Mutating a nanobody against a Flavobacterium DUF3592 protein

The target was a DUF3592 domain-containing protein from Flavobacterium: MTGVLYLMGLKSWNNRLKEIAFIKQDFGITKGIVTKKKTYKGHSVSLQYFVEGIFYEGKDGFDKKYQNDFEEGDSITIKYSRIKPELIINQFNTNY

The starting nanobody, numbered sequentially like the target, was: QVQLVESGGRLVQTGGSLRLSCAASGDISSINAMGWFRQAPGKEREFVAAIPRKVRVTYYADSVAGRFTISRDNAKNTVALQMNSLKPEDTAIYYCAAYPKGKKPSSEKYWGQGTQVTVSS

A model of the two together, with the target as the first chain:
Amino acid sequence: MTGVLYLMGLKSWNNRLKEIAFIKQDFGITKGIVTKKKTYKGHSVSLQYFVEGIFYEGKDGFDKKYQNDFEEGDSITIKYSRIKPELIINQFNTNY
Amino acid sequence: QVQLVESGGRLVQTGGSLRLSCAASGDISSINAMGWFRQAPGKEREFVAAIPRKVRVTYYADSVAGRFTISRDNAKNTVALQMNSLKPEDTAIYYCAAYPKGKKPSSEKYWGQGTQVTVSS
């Protein structure tokens, strides 16, 4: 069980790195509305945003040092992939 | 169910200004955002602007950014589109839209019947 969880964590991390690289190739900038912030057992943010009149919902992490810099209902800056706009990275996710 | 009624479309000259309004009625609690789309003859309906109901964030198509301003009046359940520096290419039927609450995909919308804006040379 421990080895399976470790391998699943590596696969998830590798997938996210590929997504970040994909976003960086061709991205737009918009404002995302924070719908949920999680600060226990991890640091994640749920966001809603518009791209070309289409409404998207996405999730991202954030650096724990920014955990008090925004709240649910706030607007934060996100980069989105112009090719696949459901892929996003927000301004408080600085580890990539 | 939500009903949307647009008003304010008319003929204006290039460089002119126009304000569109849209009133929403019915199950207002069922929508997340309101916005404007437009459709010129022979073209697909395209996004113009959107404004969420609960936050002070606005979204614009690149083609209208800096010229158009969307605003809302939550007490009257209306949204407005202030259109400045109008160009002939802004000529279109303008549609009010409402984005229902719900899960992805969120392409489904409520639509008004539209209001004609014509910008003369």

All structures and binding outcomes here were predicted by computer, and none was measured.

Round 1. G102P replaced a CDR3 glycine that had no steady contact with the target. Checked in silico, it looked like a downgrade from the starting design. The variant could not be placed reliably on the target. Proline restricts the backbone, which may not have suited the loop as it then stood.

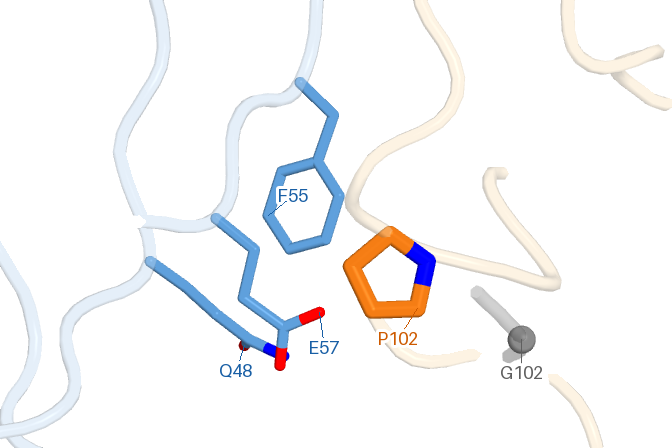
G102P overlaid on the earlier pose near target Q48, F55 and E57, with the old side chain gray, the new one orange and target residues blue. These views use one predicted model apiece and draw its polar contacts as dashes; the text follows the consensus of the predictions, so the two can differ.

Round 2. A33F/P52I enlarged CDR1's A33, which rested on target F50, and CDR2's P52, which rested on target I33. The predicted consequence was weakened binding. No dependable pose emerged. Phenylalanine may have crowded a space that fitted alanine, but the mutations were not tested separately.

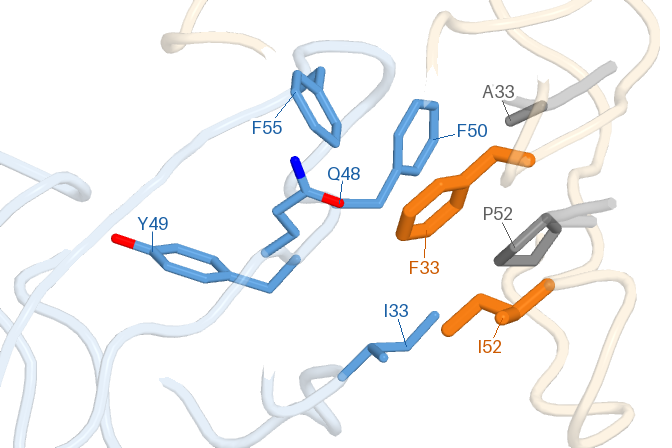
A33F/P52I beside target I33, Q48, F50 and F55.

Round 3. Y99I/K109T changed two CDR3 residues. Y99 packed against target F50 and F55 and hydrogen-bonded to the target's G53 backbone, while K109 only grazed that glycine. Compared with the current lead, the pair produced looser modelled binding. Its placement was uncertain. Isoleucine has neither tyrosine's ring nor its hydroxyl, a plausible cost, though K109T may have contributed.

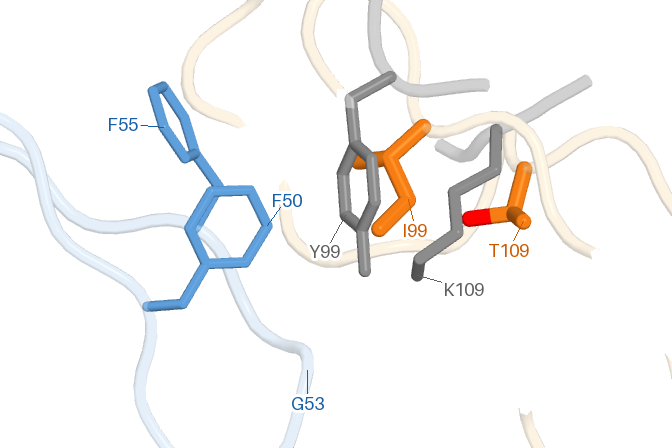
Y99I/K109T near target F50, G53 and F55.

Round 4. N32S/Y99L shortened a CDR1 asparagine that brushed target F55 and put leucine in place of the same tyrosine. When this was tried, binding dropped sharply, per the model. No trustworthy contacts could be read. The result again suggested that an aliphatic chain was a poor substitute for Y99, with the share of N32S unknown.

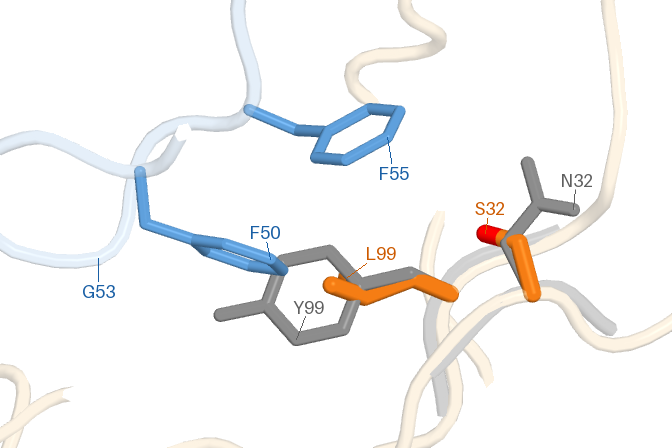
N32S/Y99L overlaid on the earlier pose, with target F50, G53 and F55.

Round 5. V57L/S106L lengthened CDR2's V57, which lay against target K31 and S75, and replaced CDR3's S106, which skimmed target F55. As I read the prediction, this was a loss for binding. The model settled on no clear pose, leaving it open which leucine was responsible, or whether both were.

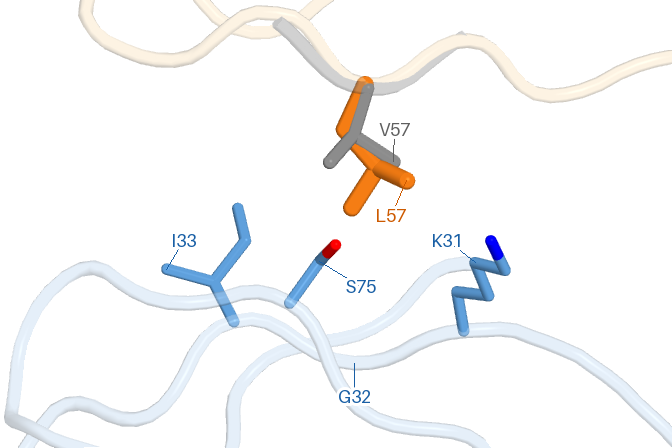
V57L beside target K31, G32, I33 and S75.

Round 6. A33G/K109P removed the binder methyl group that touched target F50 and put proline at the CDR3 position grazing target G53. Against the target, this variant was predicted to perform worse than the current lead. Its pose was unresolved. Either the lost hydrophobic contact or the altered backbone flexibility could have mattered.

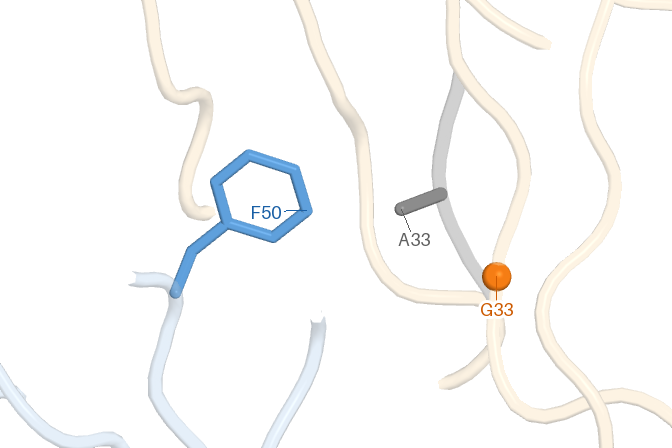
A33G next to target F50.

Round 7. Y59F/Y99F/K104V took the hydroxyls from two binder tyrosines and replaced a CDR3 lysine. CDR2's Y59 packed on target K31 and F50, Y99 on target F50 and F55, and K104 on target Y56 and E57. They hydrogen-bonded to the target backbone at K31, G53 and E57, respectively. In silico, the combination looked like a downgrade. No reliable complex was obtained. Both rings remained, hinting that polar groups mattered, although no single mutation could be blamed.

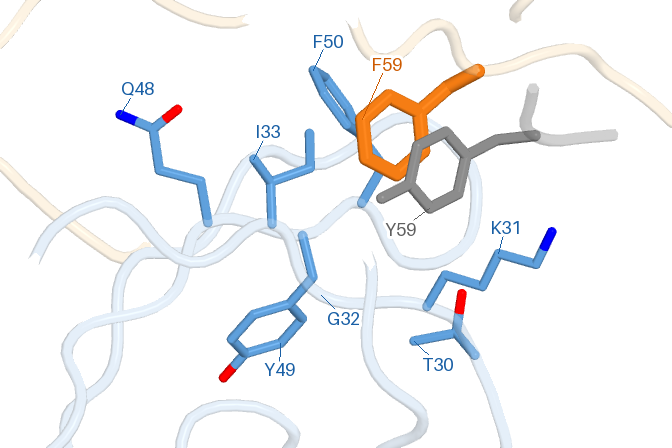
Y59F among target K31, I33, Y49 and F50.

Round 8. Y59G alone removed the CDR2 side chain that reached target K31 and F50. The computed consequence was weaker binding. The pose became uncertain. This isolated change supported a real role for the tyrosine, probably in covering hydrophobic surface while satisfying a backbone group on the target strand.

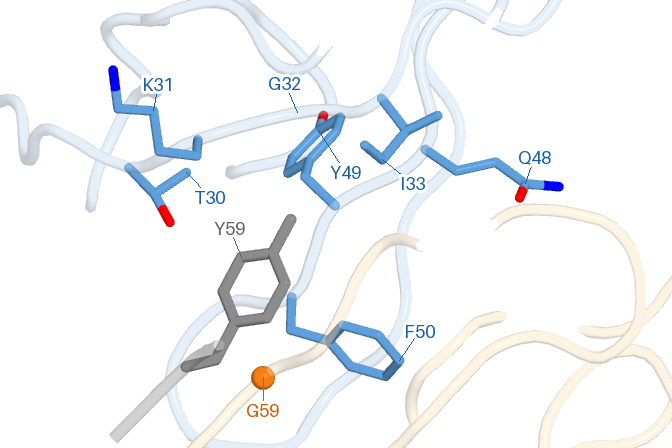
Y59G with target K31, I33, Y49 and F50.

Round 9. K104N shortened the CDR3 residue that lay along target Y56 and E57 and bonded to the E57 backbone. Relative to the current lead, it produced tighter predicted binding and was carried forward. N104 kept the bond and the packing on E57. Binder S106 gained a backbone-to-backbone hydrogen bond with target F55, while binder N32 and Y59 gained packing on target F55 and I33, respectively. The compact, neutral amide may have let the loop settle closer to the strand.

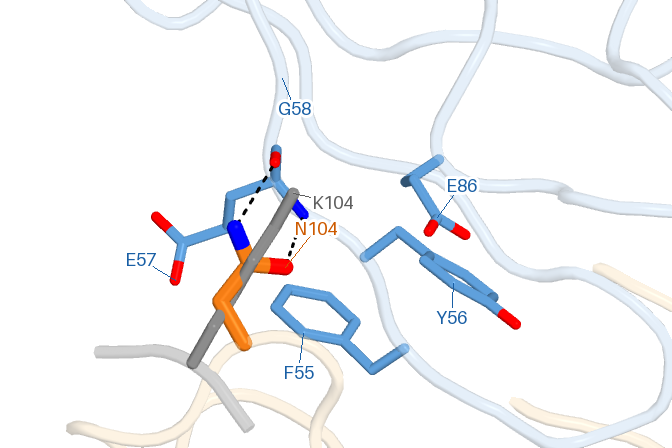
K104N near target F55, Y56, E57 and E86.

Round 10. P105I replaced the neighboring CDR3 proline, which sat against target I54 and Y56. With this mutation, binding fell steeply, per the model. The variant had no dependable placement. A bulky, branched side chain may have been hard to fit where the loop met the target.

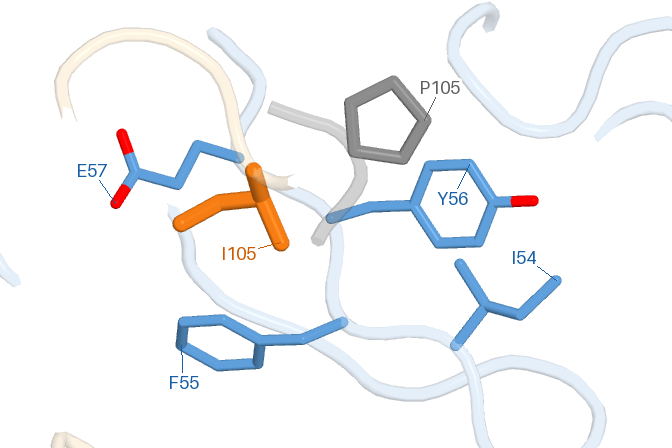
P105I beside target I54, F55 and Y56.

Round 11. P52I/V55G changed two CDR2 residues. P52 now touched target I33 and F50, and V55 touched target I33. To my eye, the prediction showed a gain for binding, and both mutations joined the current lead. I52 extended its packing to target Q48 and F55, while G55 kept only a faint contact with I33. Binder N32 gained a hydrogen bond to target Q48, and binder Y59 traded target I33 for Y49, though some packing on target G53 was lost. Isoleucine plausibly filled the hydrophobic patch better, perhaps with glycine making room, but neither was tested alone.

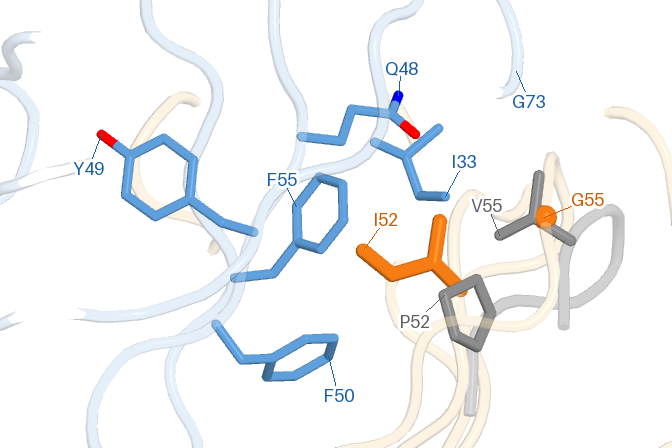
P52I/V55G with target I33, Q48, F50 and F55.

Round 12. P105S put a small polar residue in place of the CDR3 proline, now resting on target Y56. The variant was predicted to perform on par with the current lead and was not kept. S105 lightly touched target I54 and F55, and binder I52 and S106 lost their contacts with F55, including the backbone bond. Read alongside round 10, this suggested that avoiding bulk mattered more than keeping proline.

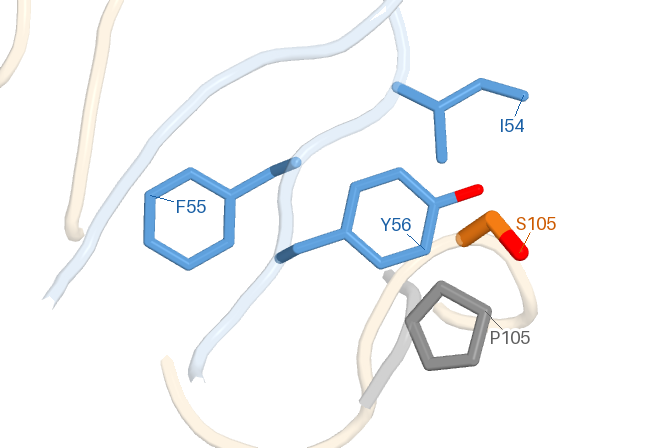
P105S near target I54, F55 and Y56.

Round 13. G102P/K103S altered two CDR3 residues that lacked steady target contacts. Checked in silico, the pair looked like a wash, and the current lead stood. P102 packed on target Q48, F55, Y56 and E57, and S103 made a backbone-to-backbone bond with F55. Meanwhile, binder N32 lost its bond to Q48, N104 its packing on E57, and S106 its bond to F55. Gains and losses apparently cancelled.

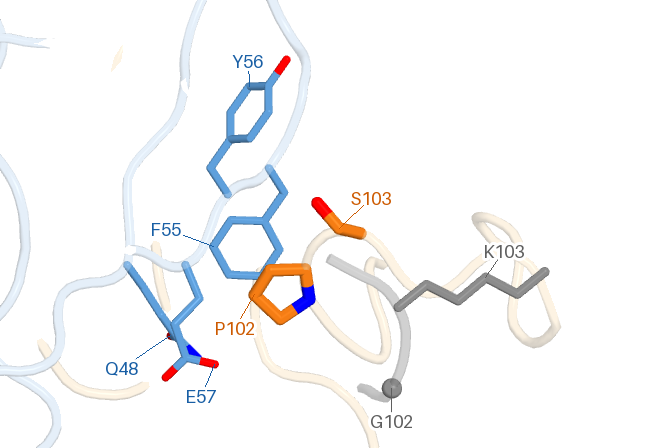
G102P/K103S with target Q48, F55, Y56 and E57, the old binder overlaid on the new pose.

Round 14. Y59N/Y99F revisited the binder tyrosines. Y59 bonded to the target's K31 backbone and packed on its Y49 and F50, while Y99 bonded to its G53 backbone and packed on F50 and F55. The predicted consequence was greatly weakened binding. N59 still touched F50 but lost Y49 and K31, bonding to the G53 backbone instead. F99 kept its packing but lost its hydrogen bond. Tyrosine's combination of reach, ring and hydroxyl was probably needed at one or both positions.

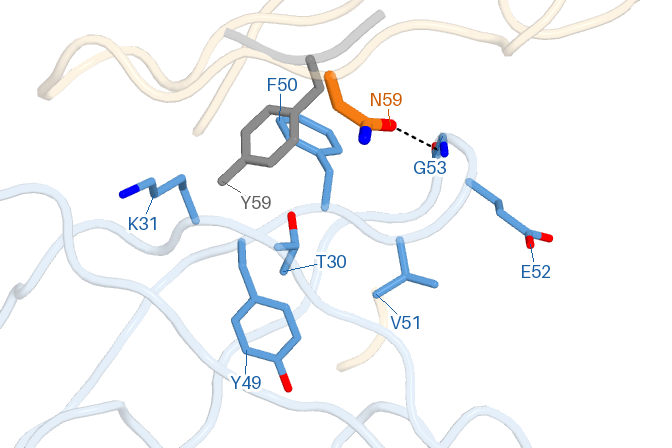
Y59N among target K31, Y49, F50 and G53.

Round 15. V57L/G102P/E108D changed CDR2's V57, now against target I33 and S75, and two CDR3 residues without steady contacts. Compared with the current lead, the trio produced tighter modelled binding, and all three were adopted. L57 added packing on target K31 and G32, P102 lay on target F55, Y56 and E57, and D108 made no steady contact. Binder K54 gained a bond to the target's T35 backbone, binder N32 added packing on target Q48, and N104 shifted its packing from target E57 to E86. Binder P105 left target Y56, and S106 lost its bond to target F55. Broader coverage of the strands likely helped, though credit could not be divided. V57L and G102P had both appeared in earlier losses, so their value seemed to depend on the surrounding sequence.

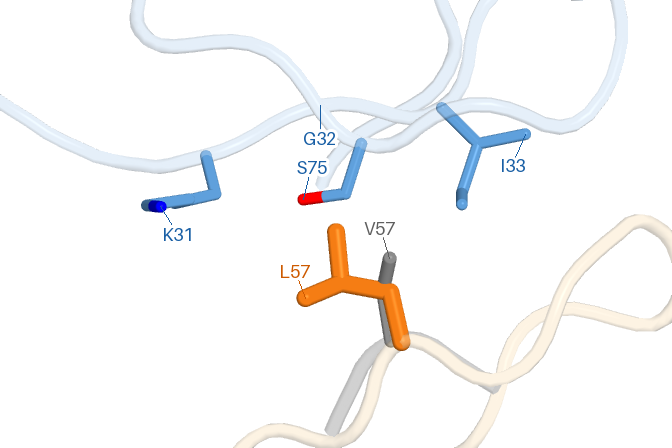
V57L against target K31, G32, I33 and S75.

Round 16. N104P replaced the CDR3 asparagine that bonded to the target's E57 backbone and packed on its E86. When it was tried, binding held steady, per the model, and N104 was retained. P104 made no steady target contact. The contacts did not explain why losing them cost so little.

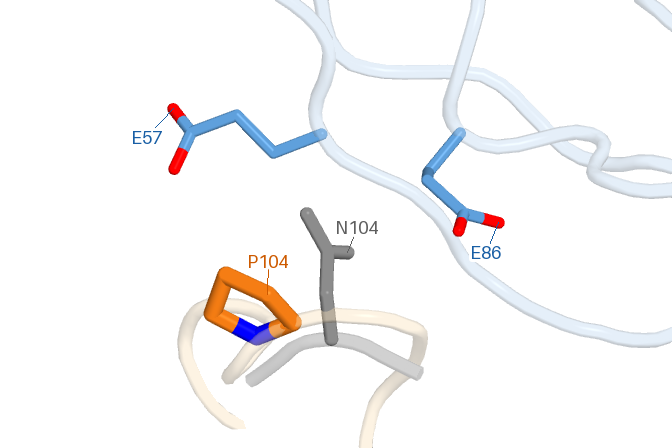
N104P near target E57 and E86.

The best design came from round 15 and carried P52I/V55G/V57L/G102P/K104N/E108D. It had a confidently modelled interface and was predicted to bind far better than the start. Its sequence was: QVQLVESGGRLVQTGGSLRLSCAASGDISSINAMGWFRQAPGKEREFVAAIIRKGRLTYYADSVAGRFTISRDNAKNTVALQMNSLKPEDTAIYYCAAYPKPKNPSSDKYWGQGTQVTVSS

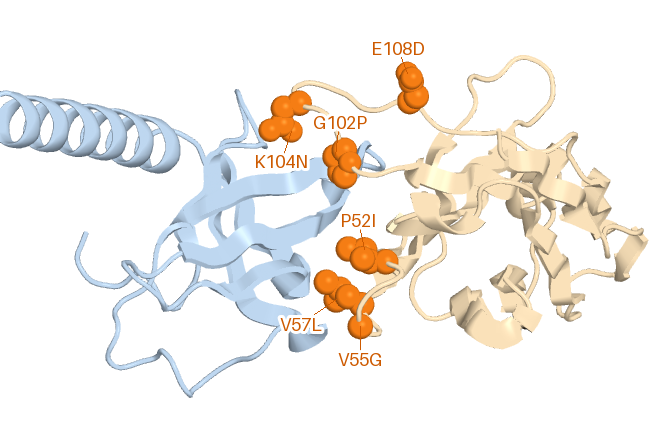
The whole final complex, with the target pale blue, the binder pale orange and side chains differing from the start as orange spheres.

Overall, the predictions favored a binder that covered the target's hydrophobic strand residues I33, F50 and F55 and hydrogen-bonded to the backbone nearby. Tyrosines at binder 59 and 99 did both jobs, packing on F50 while bonding to target K31 and G53. Small alanines at binder 33 and 50 also sat on F50, and the larger aliphatic I52 and L57 extended the packing, in a design that also carried G55.

Around the target's Q48, Y56 and E57, the favored design used binder N32 as a hydrogen-bond partner for Q48, P102 for packing, and K101 for a salt bridge to E57. At binder 104, asparagine was favored over lysine, and proline later did about as well. The predictions argued against replacing either tyrosine, putting a bulky branched residue at binder 105, or resizing A33, although the evidence for positions 33 and 99 came only from combined mutations.